Student: The target is a peptidylprolyl isomerase from Guillardia theta: MVVEDMKVGEGKTAESQDTVTMKYVGRLEDGTQFDASSRFKFTIDAGEVIKGWDRGVKGMKKGGKRKLTIPPKLGYGKRGSPPEIPPNSTLIFEVELLSIS

The starting design is a 71-residue minibinder: MKISDEELRAAARRFAILSPFDDVDPEAMFLYFRALREGEPPEPREVRPESLERFRRMLIKQGLLDPDELQ

Co-folded model of the target and the binder:
Amino acid sequence: MVVEDMKVGEGKTAESQDTVTMKYVGRLEDGTQFDASSRFKFTIDAGEVIKGWDRGVKGMKKGGKRKLTIPPKLGYGKRGSPPEIPPNSTLIFEVELLSIS
Amino acid sequence: MKISDEELRAAARRFAILSPFDDVDPEAMFLYFRALREGEPPEPREVRPESLERFRRMLIKQGLLDPDELQ
């Protein structure tokens, strides 16, 4: 998995079991957007999101932005998530940490 | 439950996309919760109880469902 800091945030670092509020856009490798949200809340390492998100959001600070390139093994593997995510898809997420609760 | 059909569908789709479960059917999830919103028994379908509970929790966490609803 590739994790690229686009902007480093400030303050508290997001850690395992923290509940975070995210803004994101998810795209396939060809640029097709399959999802976006201006506000999505989840708890890190709580089984609520794909593994690539748990790994990629951990360590972010408030106001930080990352580009996550998530291989199929850390996403949906051979099955995909039809109809939006084909089998063996690499997922590209641009994520922003809005807050840590 | 005041969530619209459009909002509930979008939430079900998002859950299927972000959830680590590979057997989530967003249409089945939507129909199950729509029936509950209407006070009707859900139609038989292959939706795992664990997935239903996780989706309910996601809805609550996003502010889309009151915790006292859809027990």

Where do they meet?

Tutor: The binder's first helix lies across a hydrophobic pocket formed by target Y24, F40, W53 and F93, with F34, D35 and Y76 nearby. The loop after it reaches target G47 to V49 and R79, while the third helix rests on the target strand from F40 to T43. All structures and effects on binding here are computed, and none has been measured.

Student: The first trial substitutes R13→S/K61→E in the binder. R13 hydrogen-bonds to target S81 and P82 and forms a salt bridge with E84. K61 lies against target K41, hydrogen-bonds to T43 and pairs with E48. What happens?

Tutor: The prediction is a large loss, with no reliable binding arrangement. Both salt bridges are given up, and glutamate would probably repel target E48, but this trial cannot divide the blame.

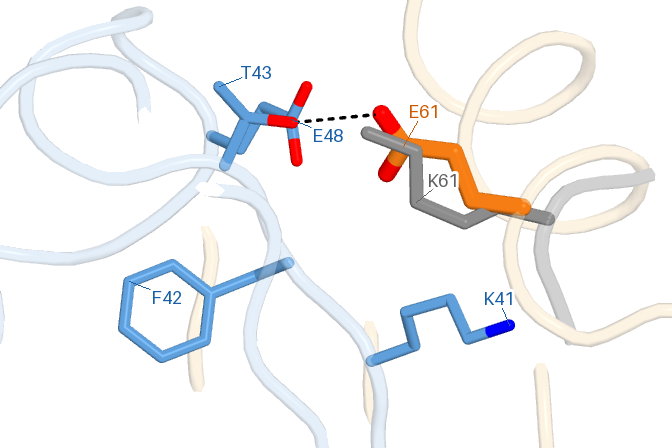
K61→E beside target K41, T43 and E48, with the old side chain gray, the new one orange and target residues blue. Throughout, dashed lines are the polar contacts of just the one model drawn; some don't hold up in repeat predictions, and the text doesn't count them.

Student: Back on the starting design, what about D22→Y? This loop aspartate hydrogen-bonds to target R79 through its backbone.

Tutor: It is predicted to be harmless, with no real gain. The ring rests against target Y76 and R79, but the hydrogen bond goes and binder R13 stops nestling against E84, so the changes may cancel.

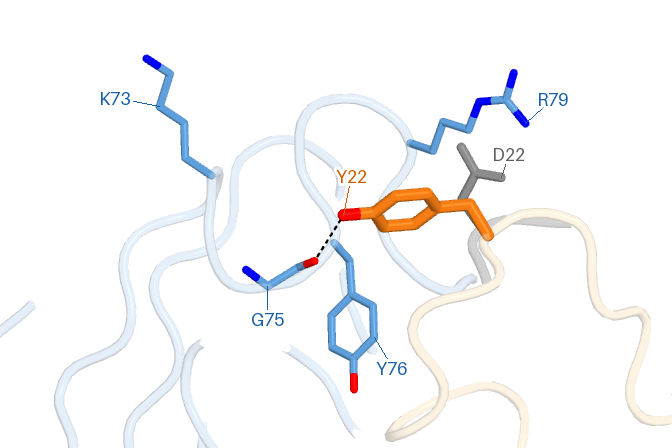
D22→Y near target Y76 and R79.

Student: And Q62→Y? This third-helix glutamine lies against target F40 and K41 and hydrogen-bonds to the K41 backbone.

Tutor: That is predicted to be severely damaging, and no convincing complex emerges. A slim, flexible amide can bond to a strand's edge while lying close to it, which a rigid ring probably cannot do in the same way.

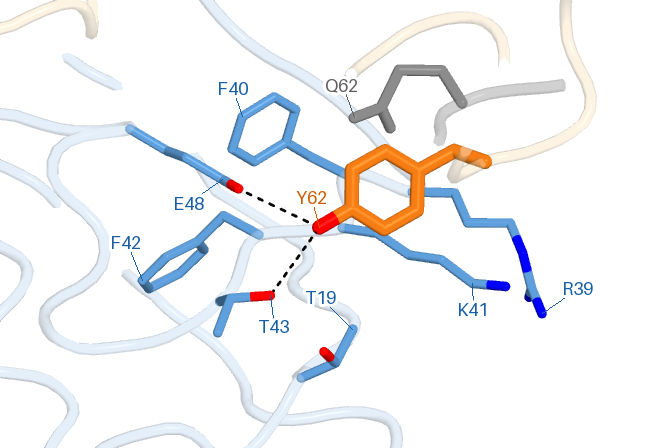
Q62→Y beside target F40, K41 and F42.

Student: What does D22→E do to the position whose backbone bonds to target R79?

Tutor: It is predicted to be tolerated, leaving things about level. Glutamate lies against R79 in place of that bond, and the longer acid brings no evident benefit.

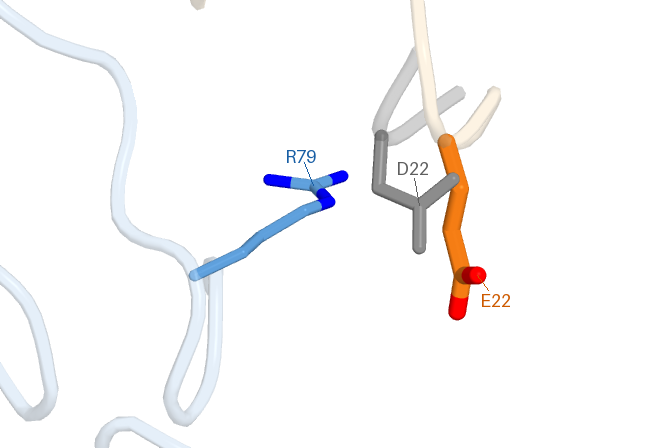
D22→E beside target R79.

Student: Next is R14→N in the first helix. The arginine forms a salt bridge with target D35, hydrogen-bonds to Y24 and the A36 backbone, and touches F40.

Tutor: This is predicted to improve binding, giving a new best design so far. Asparagine keeps the same partners, with a hydrogen bond to D35 replacing the salt bridge. The binder's S19 backbone also gains a bond to target Y76, and its K61 reaches F42. A compact polar group may let the helix settle better at the pocket's rim.

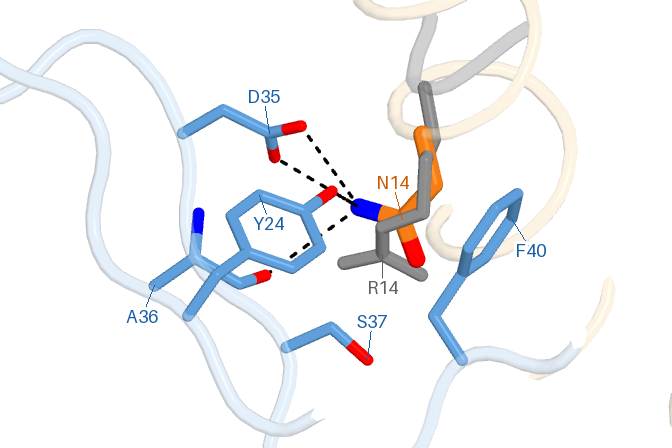
R14→N among target Y24, D35, A36 and F40.

Student: With N14 in place, how does K61→E fare alone? The lysine touches target K41 and F42, bonds to T43 and pairs with E48.

Tutor: It is predicted to be very harmful, leaving no dependable placement for the binder. Here the substitution is isolated, and the likely cause is that attraction to target E48 becomes repulsion.

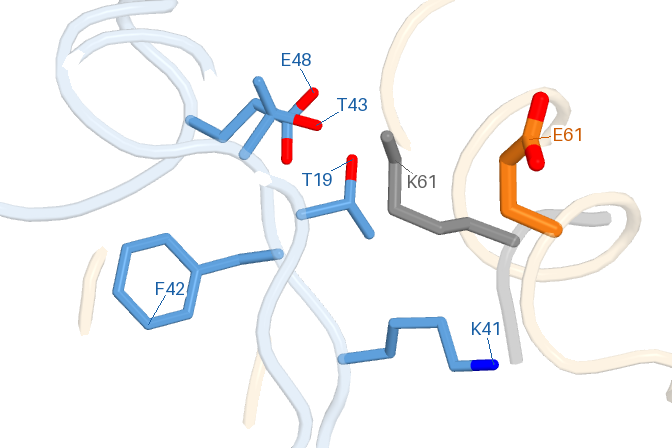
K61→E overlaid on the earlier design's pose, near target K41, T43 and E48.

Student: What about I17→W/L18→M? I17 rests against target F34 and D35. L18 sits among target Y24, F40, W53 and F93, with a backbone bond to I50, and both backbones bond to Y76.

Tutor: The pair is predicted to impair binding greatly, and no credible complex forms. Tryptophan may crowd the rim, or unbranched methionine may fill the pocket less snugly than leucine.

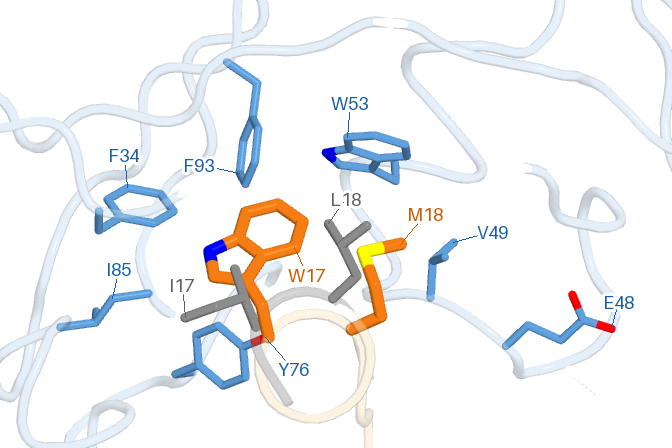
I17→W/L18→M overlaid on the earlier pose, near target F34, W53, Y76 and F93.

Student: Now the loop takes P20→G/D22→H. P20 lies along target G47, E48 and V49, while D22 by now touches R79 and forms a salt bridge with it.

Tutor: That is a predicted gain, and both substitutions enter the best design so far. G20 gives up the proline's contacts but bonds through its backbone to target Y76, while binder S19 loses its own bond there. H22 rests against target Y76 and R79 and hydrogen-bonds to the G80 backbone, and binder R54 regains a bond to target G47. Glycine's flexibility may help position the histidine, though neither can be credited alone.

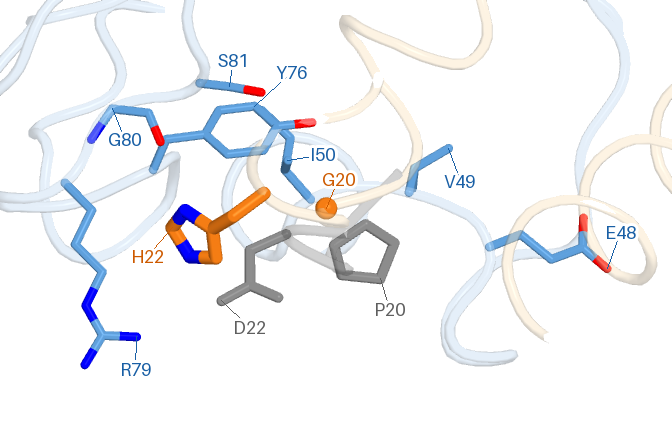
P20→G/D22→H near target V49, Y76, R79 and G80.

Student: How about R13→L/L18→A? R13 now bonds to the target F34 backbone, touches D35 and pairs with E84, while L18 still fills the aromatic pocket.

Tutor: A large loss is predicted, with the binder's position left uncertain. Alanine would leave much of the pocket empty, a plausible cause, although R13's polar contacts are removed too.

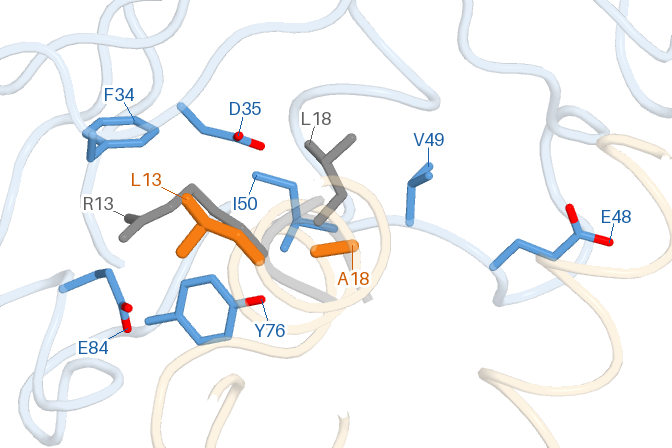
R13→L/L18→A overlaid on the earlier pose, near target D35, I50, Y76 and E84.

Student: And L18→Y/Q62→R? L18 occupies the pocket, and Q62 lies against target F40 and K41, with hydrogen bonds to R39 and K41.

Tutor: These are predicted to be highly damaging, with no trustworthy arrangement. Tyrosine would push a larger, hydroxyl-bearing ring into the pocket, and arginine would add positive charge near target R39 and K41. Either could be responsible.

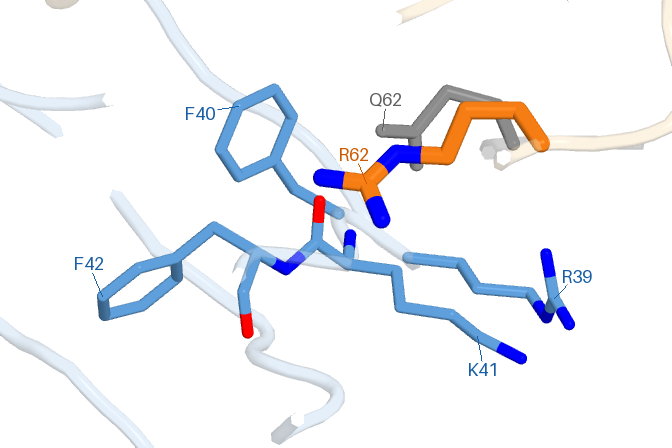
Q62→R overlaid on the earlier pose, beside target R39, F40 and K41.

Student: What of N14→R/Q62→Y? N14 bonds to target Y24, D35 and A36 and touches F40, while Q62 holds the strand from R39 to K41.

Tutor: The combination is predicted to impair binding heavily. R14 only rests against target S37, and Y62 shifts along the strand, touching K41 and F42 and bonding to T43 and E48. Binder I17 loses target E84 and I85. Despite some new bonds, the binder seems less well seated, consistent with the earlier single substitutions favoring N14 and Q62.

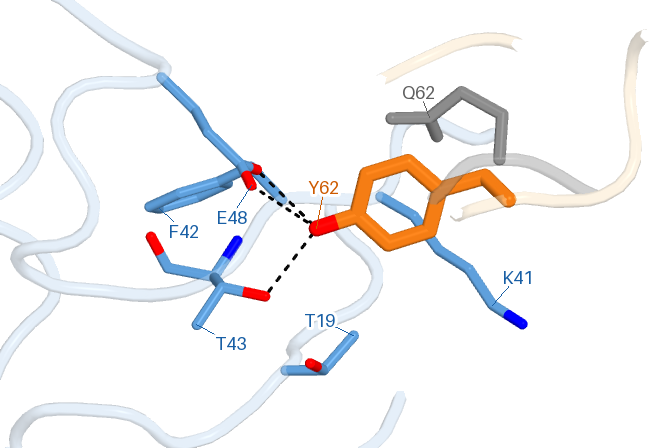
Q62→Y near target K41, T43 and E48, with the old binder overlaid on the new pose.

Student: Then comes I17→V/L65→A. I17 touches target F34, D35, E84, I85 and F93, with a backbone bond to Y76. L65, in a loop, has no lasting contact with the target.

Tutor: This is predicted to be helpful and becomes the best design so far. Valine keeps everything except F93, and the backbones of binder L18 and S19 regain bonds to target Y76. The smaller side chain may let the helix sit closer. A65 stays clear of the target, but an indirect contribution remains possible.

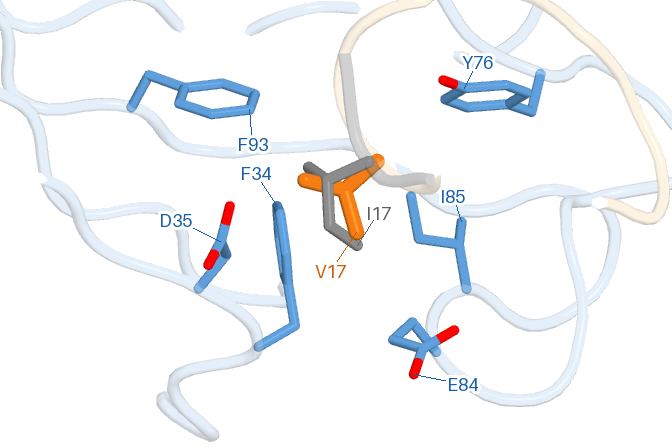
I17→V among target F34, D35, Y76, I85 and F93.

Student: From there, what about R13→I/P41→E? R13 now just leans against target D35, and the binder's loop residue P41 makes no persistent contact.

Tutor: The pair is predicted to be tolerated, with no clear change, and is not kept. Isoleucine also leans against D35, and binder E41 stays away from the target. At this stage, position 13 appears not to need a charge.

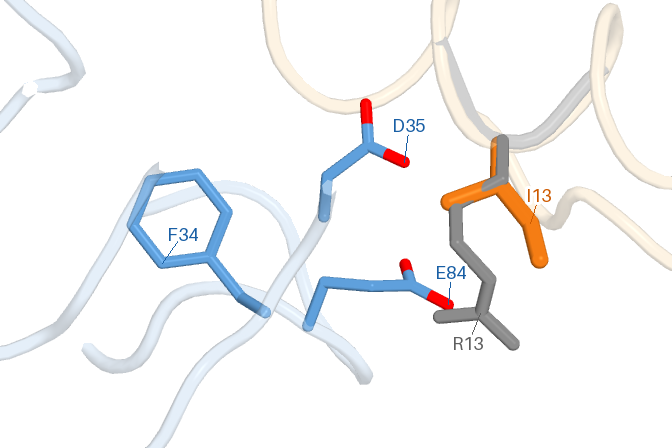
R13→I near target F34, D35 and E84.

Student: And R13→I/R54→T? Again R13 touches target D35, while R54 in the third helix hydrogen-bonds to the target G47 backbone.

Tutor: That is predicted to be harmful. I13 keeps the D35 contact, but T54 no longer holds the target. Since I13 was tolerated in the previous pair, the likelier cause is that threonine is too short to reach G47.

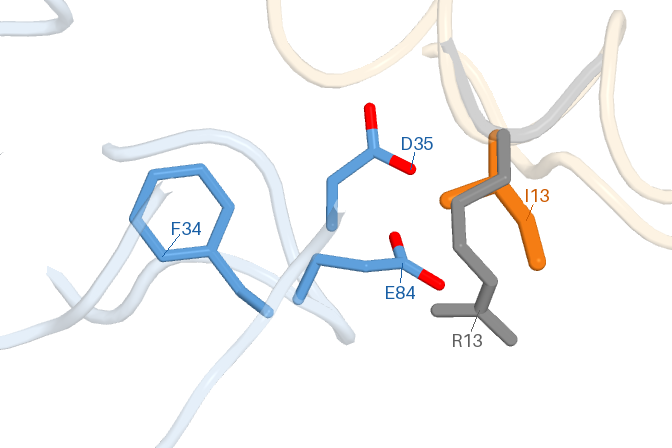
R13→I, from the pair with R54→T, near target F34, D35 and E84.

Student: What about V24→A? This loop valine only grazes target S81, P82 and P83.

Tutor: It is predicted to be harmless but no better, so valine stays. Alanine makes no regular contact, suggesting that the glancing one contributes little.

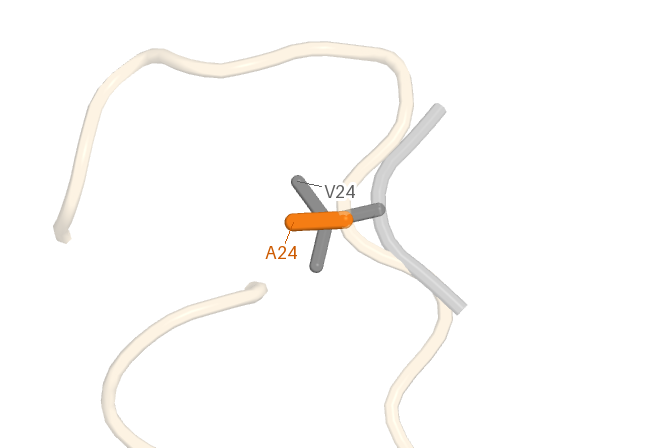
V24→A, with no target residue close enough to be drawn.

Student: Next is L18→F/R54→P, changing the leucine in the pocket and the arginine that bonds to target G47.

Tutor: The predicted loss is large, and no well-defined complex remains. Phenylalanine may be too bulky for the pocket, but proline also removes the G47 bond and could disrupt the third helix.

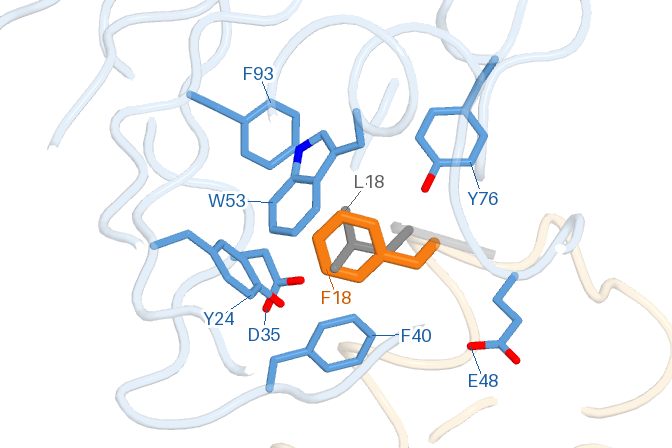
L18→F among target Y24, F40, W53 and F93.

Student: How does L18→R/D23→S fare? L18 sits among the target's aromatic rings, and the binder's loop residue D23 forms a salt bridge with target R79.

Tutor: It is predicted to be very damaging, with no reliable docking. Burying arginine's charge in a hydrophobic pocket is probably costly, and serine gives up the salt bridge as well.

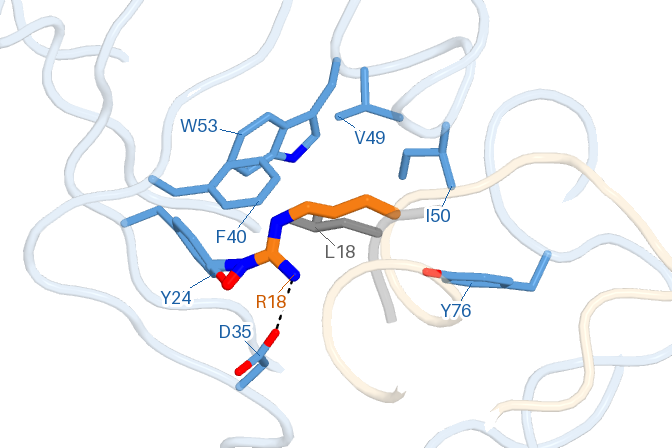
L18→R among target Y24, F40, I50 and W53.

Student: And L18→W/S19→W? L18 fills the pocket, and both residues bond to target Y76 through their backbones.

Tutor: This is predicted to impair binding severely, again without a convincing arrangement. Adjacent tryptophans probably need more room than the pocket and its rim offer.

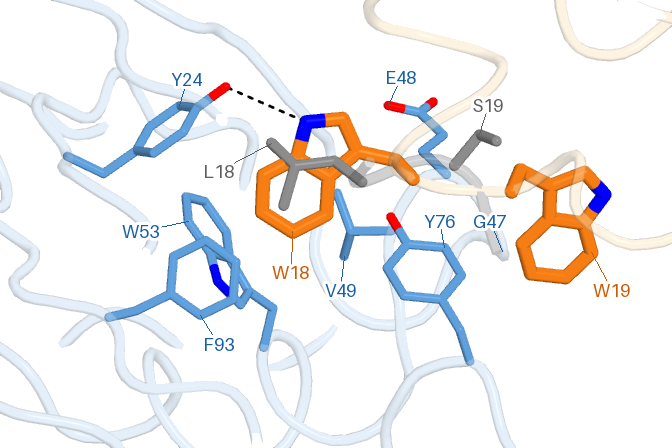
L18→W/S19→W near target V49, W53, Y76 and F93.

Student: What about A16→Y/V17→Y? Both backbones bond to target Y76, and V17 touches F34, D35, E84 and I85.

Tutor: These are predicted to be harmful, so neither is kept. Y16 trades its Y76 bond for one to the target P82 backbone. Y17 keeps valine's contacts, adds S81 and bonds to E84, yet binder L18 and S19 lose their bonds to Y76. The rings may wedge the helix away from its closer fit.

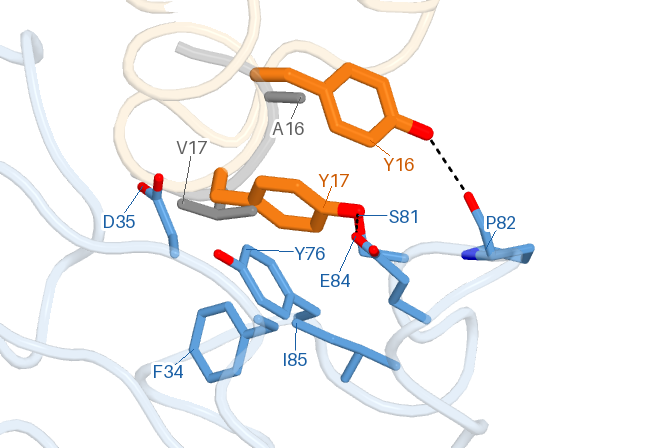
A16→Y/V17→Y near target F34, Y76, P82 and E84.

Student: Which design comes out best overall?

Tutor: The one carrying R14→N/I17→V/P20→G/D22→H/L65→A, a large predicted gain over the start, with a confidently modelled interface: MKISDEELRAAARNFAVLSGFHDVDPEAMFLYFRALREGEPPEPREVRPESLERFRRMLIKQGLADPDELQ

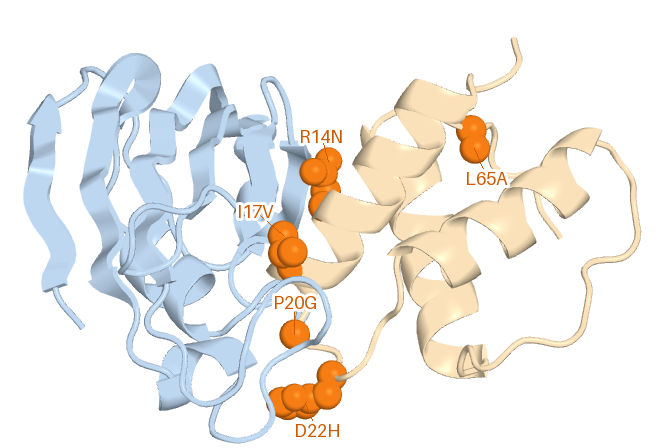
The final complex, with the target pale blue, the binder pale orange and side chains that differ from the start as orange spheres.

Student: So what does this target want from a binder?

Tutor: The predictions favor leucine at binder position 18, in the pocket of target Y24, F40, W53 and F93. Every replacement comes with a large predicted loss, though always alongside another substitution. Around it they favor compact residues: asparagine at 14 for target Y24, D35 and A36, and a small hydrophobic side chain such as valine at 17. This seems to let the binder backbone from 16 to 20 bond to target Y76. In the loop, they favor G20 with H22, the histidine meeting target Y76, R79 and G80.

On the third helix, they favor lysine at 61 facing target E48, glutamine at 62 along the strand's edge, and probably arginine at 54 to reach target G47. Binder positions 13, 24 and 41 look more forgiving. The predictions argue against an acid at 61, tyrosine at 62, bulky rings around 16 to 19, and a charge or a cavity in the aromatic pocket.